# Designing a minibinder against antibiotic biosynthesis monooxygenase

The target is antibiotic biosynthesis monooxygenase from Pseudomonadota.

Target sequence: MLKKLARPSTTLFRVDKFIVPAAARDEFLDQVSRTGALLGTLAGCLQSHILEQASRSGEVSIVTIVEWDRAESIEQARAEVRAMQRRMGVDPQEMLARLGIRADMASYSPVDQARG

Starting binder sequence: SSESEEENEGLTPEEREERKLREMRRLLRNYLRAVERVLSSPGGSKAATMEFLALMFPAFMRSMRRIAAQ

Computed backbone of the complex, before any changes:
């Protein structure tokens, strides 16, 4: 019922895919879960999901999907995540390289709202 | 005038305040769920868990202030 209200015309999705060695799965998911928890507490976050495809050859696929009401909310969220990372001493690029994780991270517009 | 042109088109002042309260309630629910998930994680990283919770609260408060200032 509540989801039938009009969606903002400025809605954007962050969809990130990670290919994660099985040995790194638990460490990586711990970090992704913390980031997801932080994102869910920020203004403009409409949905947040962490998805896993079962491994079949020593790797797992992790996909994170976060729906935002507008691009400004993503920029503010990015600043919050960076502040958290600095305070906790986390270098995200070092972590991905050290754990052997490949990442594809991007923002997407809904097809019927893809303008400017 | 600029506030009515951006996000509050067609809303009375009363409807705008009600929308803000609804958004703040949703944010509070999300925050409490996030805290519960963090506290319910298997043990082992208790110190990191407490530090992470301490970082989450100021971020949540900044978001609340942002909504209230609309």
């Amino acid at each position: 019922m509540l989801k039938k209200l009009a969606r903002p015309s400025t809605t954007l999705f962050r969809v990130d895919k990670f290919i994660v060695p099985a040995a790194a799965r638990d460490e990586f998911l711990d970090q992704v879960s913390r980031t997801g928890a932080l994102l869910g507490t920020l203004a403009g976050c409409l949905q947040s999901h962490i998805l896993e495809q079962a491994s079949r050859s020593g790797e797992v696929s992790i996909v994170t999907i976060v729906e935002w009401d507008r691009a400004e909310s993503i920029e503010q969220a990015r600043a919050e995540v960076r502040a958290m990372q600095r305070r906790m001493g986390v270098d995200p690029q070092e972590m991905l390289a050290r754990l052997g994780i490949r990442a594809d991270m991007a923002s997407y517009s809904p097809v019927d709202q893809a303008r400017g | 005038s600029s506030e009515s042109e951006e996000e509050n088109e067609g809303l009375t002042p009363e409807e705008r305040e009600e929308r803000k309260l609804r958004e703040m309630r949703r944010l509070l629910r999300n925050y409490l769920r996030a805290v519960e998930r963090v506290l319910s994680s298997p043990g082992g990283s208790k110190a990191a868990t407490m530090e992470f919770l301490a970082l989450m609260f100021p971020a949540f408060m900044r978001s609340m202030r942002r909504i209230a200032a609309q």

All structures here are predicted, and every binding outcome is computed from their interfaces rather than measured.

## Mutant 1

Ser63, in the binder's third helix, rests against target Leu42 and Ala43 and hydrogen-bonds to the Ala43 backbone. Is predicted binding lower or higher with glutamine in place of Ser63?

Result: Lower. The mutant cannot be placed reliably on the target, so its contacts are unknown. Glutamine may be too long for a spot so close to the target's backbone. The starting design remains the incumbent, the best design so far.

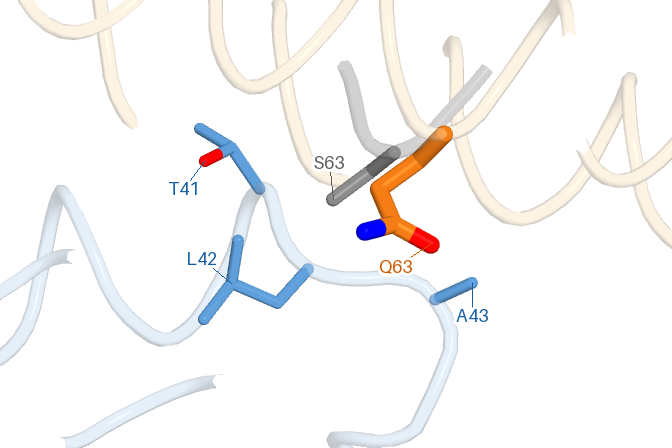
Glutamine (orange) in place of binder Ser63 (gray), with target Thr41, Leu42 and Ala43 in blue. Dashes in these pictures mark polar contacts in a single prediction; some don't hold up in repeat predictions, and the text doesn't count them.

## Mutant 2

Ser4, in the binder's first helix, makes no lasting contact with the target. Is a mutant with aspartate in place of Ser4 expected to keep, gain or lose binding?

Result: It is expected to gain binding, and Asp4 is carried forward. The aspartate finds no consistent partner in this model either. Elsewhere, binder Arg22 meets target Leu5, binder Asn30 hydrogen-bonds to the backbone of target Gly40, and binder Glu51 forms a salt bridge with target Arg87. The benefit may therefore be indirect.

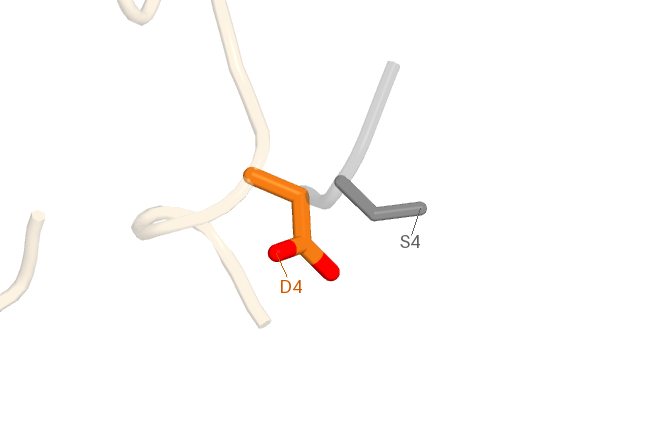
Aspartate in place of binder Ser4, with no target residue near enough to draw.

## Mutant 3

Leu55, in the binder's third helix, lies against target Met84, Arg87 and Met88. Does isoleucine in place of Leu55 leave the target bound more firmly than the incumbent does?

Result: Yes, more firmly in the prediction, and Ile55 is kept. It touches the same residues, while binder Arg22 loses contact with target Leu5. Isoleucine branches nearer the backbone than leucine and may fit this methionine patch better, though the contacts alone do not explain the gain.

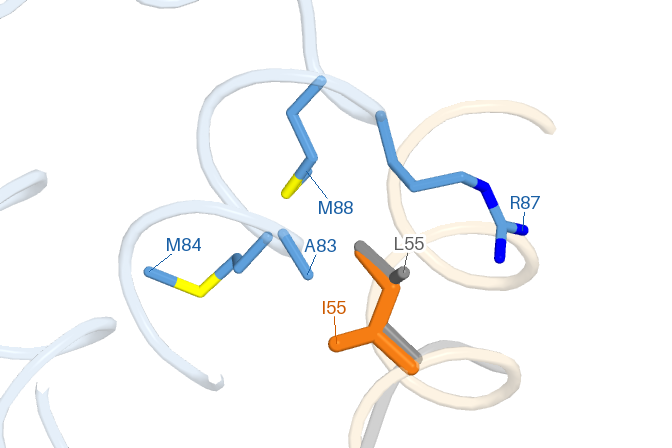
Isoleucine in place of binder Leu55, beside target Ala83, Met84, Arg87 and Met88.

## Mutant 4

Ser41 sits in a binder loop with no regular partner on the target. What should leucine in place of Ser41 do to the strength of binding, if anything?

Result: It is predicted to strengthen it, and Leu41 joins the incumbent. The leucine reaches target Ser33 and Arg34, while binder Asn30 lets go of target Gly40 and binder Phe60 eases off target Thr41. The new contact may contribute, but so may a change in the loop's preferred shape once serine is gone.

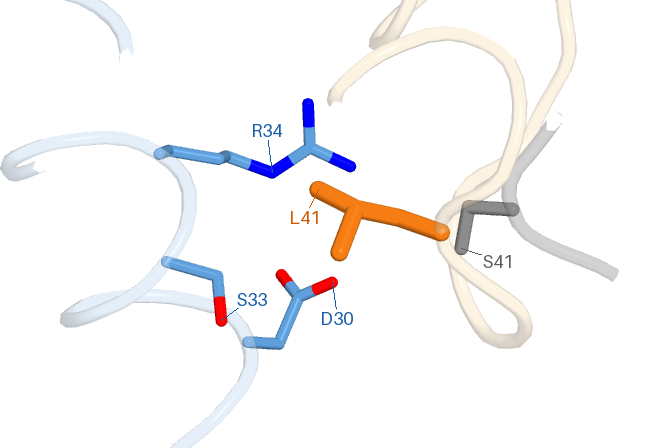
Leucine in place of binder Ser41, with the old binder laid onto the new pose, near target Asp30, Ser33 and Arg34.

## Mutant 5

Arg26, in the binder's second helix, only grazes target Cys45 and Leu46. Would lysine in place of Arg26 make the design bind any differently from the incumbent?

Result: No, essentially no differently as modelled, and Arg26 stays. Lysine still brushes target Leu46. Both side chains are long and positively charged, which probably makes them interchangeable in so light a contact.

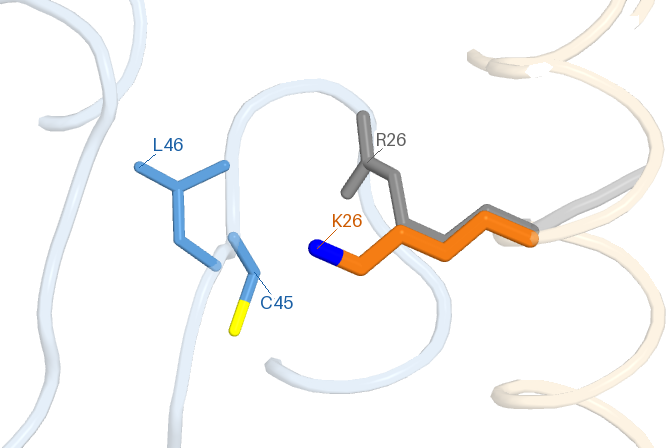
Lysine in place of binder Arg26, beside target Cys45 and Leu46.

## Mutant 6

Phe52, in the binder's third helix, leans on target Arg34 and Met84. With leucine in place of Phe52, is computed binding lower or higher?

Result: Higher, and Leu52 is adopted. It sits against target Arg34 and Met88. Binder Met56 now reaches target Thr41 and binder Ser63 hydrogen-bonds to that residue's backbone, although binder Leu41 draws back from target Ser33. A smaller hydrophobic side chain may let the third helix settle more closely along the target.

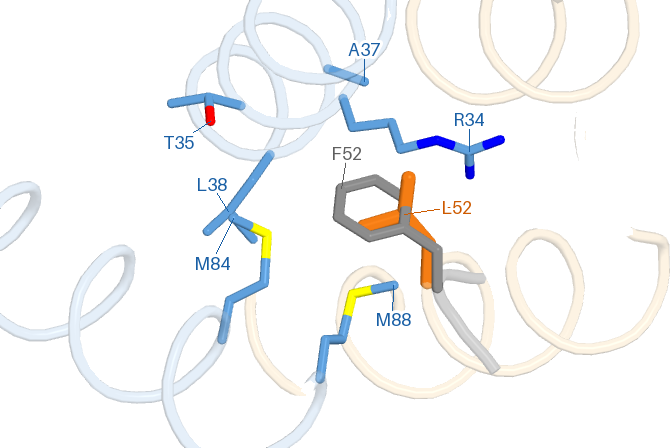
Leucine in place of binder Phe52, among target Arg34, Ala37, Leu38, Met84 and Met88.

## Mutant 7

The binder's loop residue Leu41 now just skims target Asp30, Ser33 and Arg34. Would you expect alanine in place of Leu41 to keep, gain or lose binding?

Result: It is predicted to keep it, and the incumbent retains Leu41. Alanine has no persistent target contact, and binder Leu52 loses its hold on target Met88. Since alanine serves about as well, the earlier gain here may owe more to removing serine than to leucine's bulk.

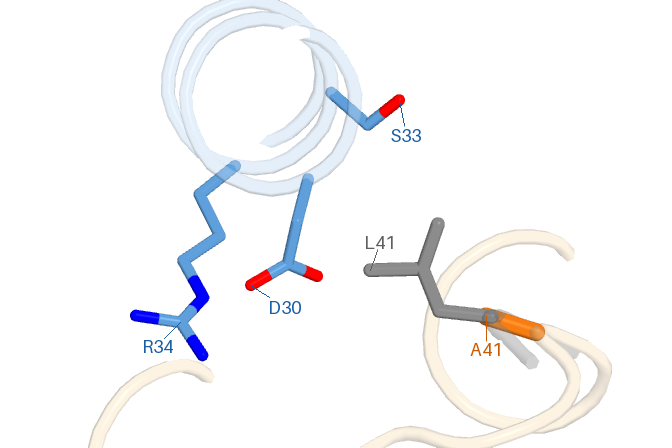
Alanine in place of binder Leu41, near target Asp30, Ser33 and Arg34.

## Mutant 8

Glu7, in the binder's first helix, lies against target Arg70 and forms a salt bridge with it, but is also near the negative charge of target Asp69. Does glutamine in place of Glu7 leave the target held more firmly?

Result: No, about as firmly in the prediction, so Glu7 remains. Glutamine makes no stable contact with the target. Removing the charge gives up both an attraction and a repulsion, which may roughly cancel.

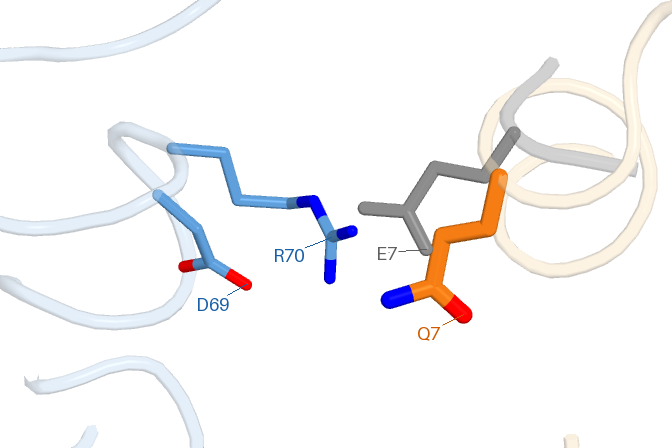
Glutamine in place of binder Glu7, near target Asp69 and Arg70.

## Mutant 9

Glu3, in the binder's opening loop, touches target Glu72, while Met56, in its third helix, spans target Ala37, Leu38 and Thr41. What would tyrosine in place of Glu3, together with valine in place of Met56, do to binding?

Result: The pair is predicted to weaken it greatly, and neither substitution is kept. Tyr3 has no settled partner. Val56 retains target Ala37 and Thr41 but misses Leu38, and binder Phe60 closes up to target Thr41. Valine is shorter than methionine and less suited to a helix, a plausible cause, but the effects of the two substitutions cannot be separated.

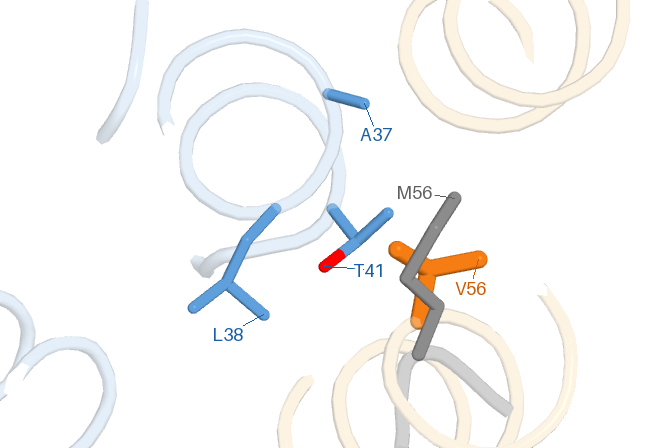
Valine in place of binder Met56, beside target Ala37, Leu38 and Thr41.

## Mutant 10

Ala34, in the binder's second helix, touches target Ala37, while Pro58, in its third, has no sustained target contact. Would serine in place of Ala34 and glutamate in place of Pro58 leave the design binding any differently?

Result: Yes, more strongly as computed, and both are carried forward. Ser34 stays against target Ala37 and adds a hydrogen bond to its backbone, while Glu58 forms a salt bridge with target Arg87. Removing proline may also steady the helix by restoring a backbone hydrogen-bond donor. Either substitution, or both, could account for the gain.

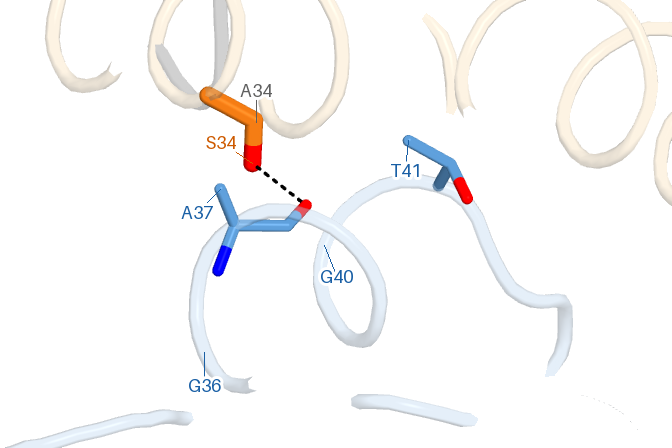
Serine in place of binder Ala34, beside target Gly36, Ala37, Gly40 and Thr41.

## Mutant 11

Binder Ser34 nestles against target Ala37 and hydrogen-bonds to its backbone. Is modelled binding lower or higher with aspartate in place of Ser34?

Result: Far lower, so Ser34 stays. Aspartate still touches target Ala37, but the hydrogen bond disappears. Binder Leu52 parts from target Met84 and binder Met56 from target Leu38, though binder Leu41 regains target Ser33. Alanine was tolerated without that bond, so the likelier problem is a larger, charged group pressed near backbone carbonyl oxygens.

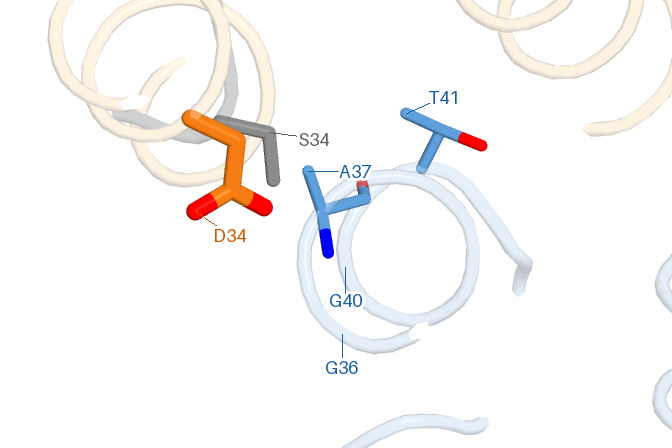
Aspartate in place of binder Ser34, beside target Gly36, Ala37, Gly40 and Thr41.

## Mutant 12

In the binder's third helix, Ala48 lightly brushes target Arg34 and Met88, and Ala54 grazes target Arg87. With glutamate in place of Ala48 and arginine in place of Ala54, is the mutant expected to keep, gain or lose binding?

Result: It is expected to keep it, and the incumbent is unchanged. Glu48 has the same faint contacts as alanine, Arg54 brings a like charge close to target Arg87, and binder Leu41 picks up target Ser33. Both positions probably lie at the rim of the interface, where water can screen added charges.

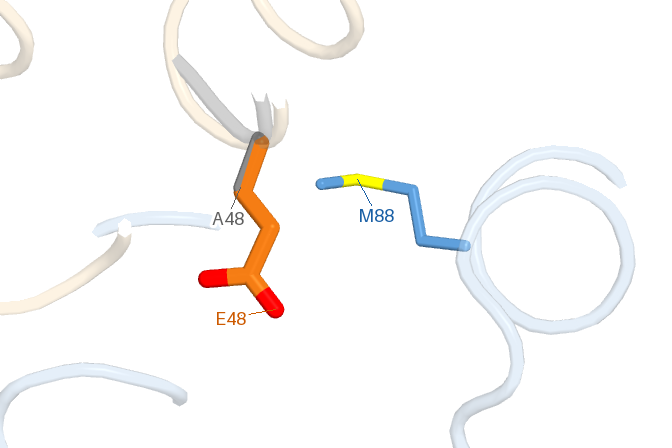
Glutamate in place of binder Ala48 in the double mutant, near target Met88.

## Mutant 13

Phe60, in the binder's third helix, makes only glancing contact with target Thr41. Does threonine in place of Phe60 give a firmer hold on the target than the incumbent has?

Result: No, the predicted hold is much weaker, and Phe60 is retained. Threonine also grazes target Thr41, but in the second helix binder Arg26 loses target Leu46, and binder Leu27 loses target Thr41 and Leu42. This suggests that the aromatic ring braces the binder's own helices, positioning other residues to meet the target.

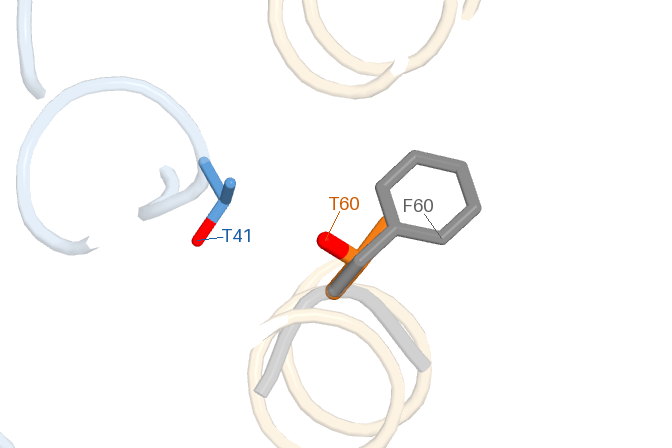
Threonine in place of binder Phe60, near target Thr41.

## Mutant 14

Leu27, in the binder's second helix, fits against target Thr41 and Leu42. What, if anything, would you expect glycine in place of Leu27 to do to binding?

Result: It is predicted to weaken it, so Leu27 stays. Glycine scarcely reaches target Thr41 and Ala43, and the binder shifts position. Binder Glu23 gains a salt bridge with target Arg70, while binder Arg26 pairs with target Asp69 and hydrogen-bonds to the backbone of target Ala43. Meanwhile, binder Asn30, Ser34 and Leu52 lose target Gly40, Ala37 and Met84, respectively. The new polar contacts apparently cannot replace the lost packing, and glycine may also loosen the helix.

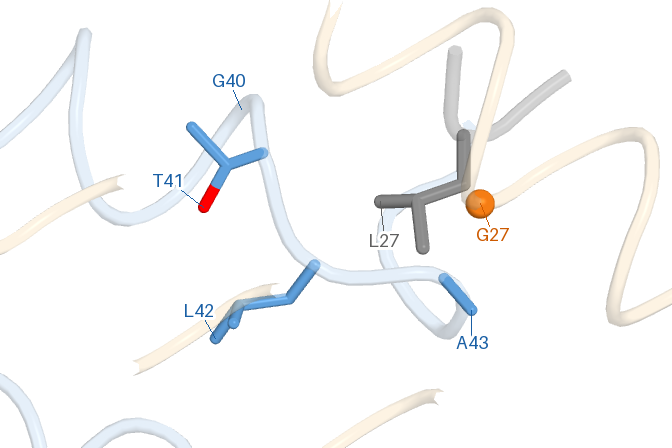
Glycine in place of binder Leu27, near target Gly40, Thr41, Leu42 and Ala43.

## Mutant 15

Ser1, at the tip of the binder's opening loop, does not consistently touch the target. Would asparagine in place of Ser1 make any difference to binding?

Result: No, essentially none is predicted, and Ser1 remains. Asparagine finds no lasting partner either, so exchanging small polar residues at this chain end probably leaves the interface undisturbed.

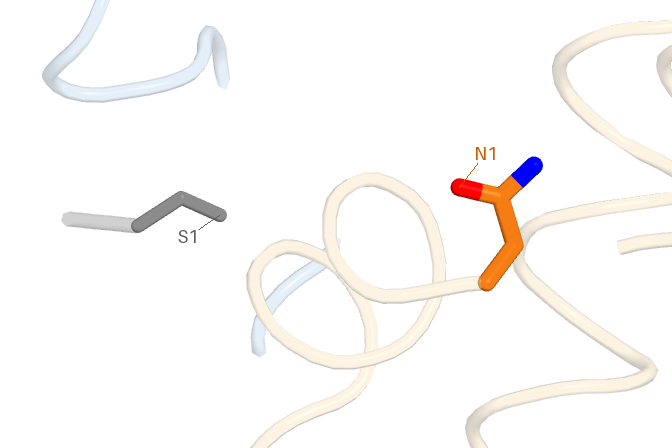
Asparagine in place of binder Ser1, with the old binder laid onto the new pose and no target residue near enough to draw.

## Mutant 16

Binder Ala48, in the third helix, is just within reach of target Arg34 and Met88. Is predicted binding lower or higher with glutamate in place of Ala48 as the only substitution?

Result: Neither; it is essentially the same, and Ala48 stays. Glutamate only skims the same residues, and binder Leu41 again picks up target Ser33. No salt bridge forms with target Arg34, which may explain why the added charge brings no benefit.

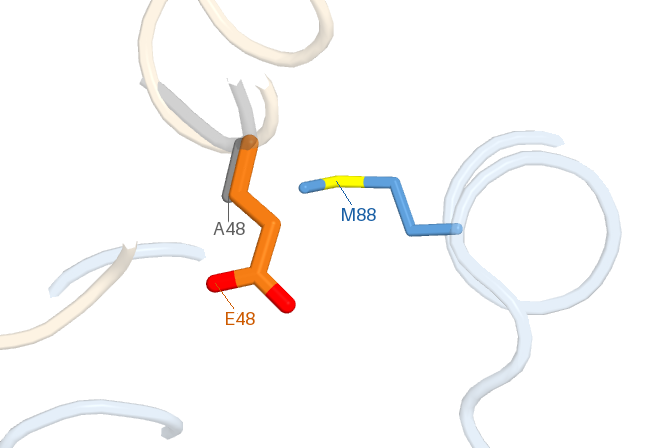
Glutamate in place of binder Ala48, near target Met88.

## What does this target want from a binder?

The best design overall is mutant 10, which is predicted to bind far better than the starting design. It carries Asp4, Ser34, Leu41, Leu52, Ile55 and Glu58.

Final binder sequence: SSEDEEENEGLTPEEREERKLREMRRLLRNYLRSVERVLSLPGGSKAATMELLAIMFEAFMRSMRRIAAQ

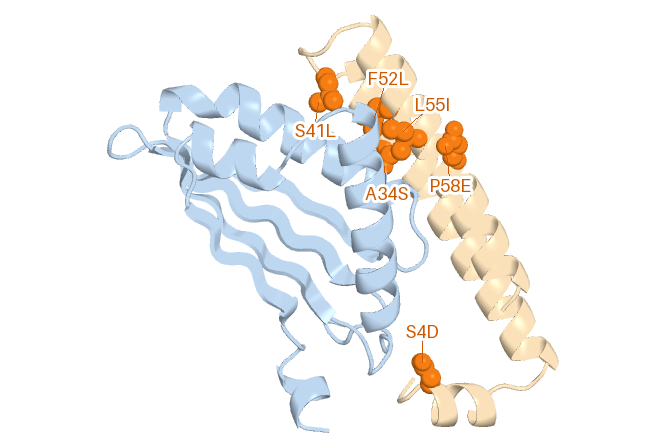
The final complex, with the target in pale blue, the binder in pale orange and the side chains that differ from the start as orange spheres.

The predictions favor a hydrophobic center with well-fitted side chains. Binder Leu27 and Met56 together cover target Ala37, Leu38, Thr41 and Leu42. Against target Met84 and Met88, leucine is preferred to phenylalanine at binder position 52, and isoleucine to leucine at 55. Bulky binder Phe60 appears to support this surface despite little target contact of its own.

Where the binder meets the target's backbone, the predictions favor small, uncharged residues, with Ser34 and Ser63 supplying hydrogen bonds. Around the edge, the final model pairs binder Glu51 and Glu58 with target Arg87, binder Arg62 with target Glu80, and binder Asp4 with target Arg70. Binder loop position 41 does about equally well with leucine or alanine, and the substitutions tried at 1, 7, 26, 48 and 54 change little.

In the binder, the predictions argue against aspartate at 34, glutamine at 63, glycine at 27 and threonine at 60. Valine at 56 is also suspect, although it appears only alongside tyrosine at 3.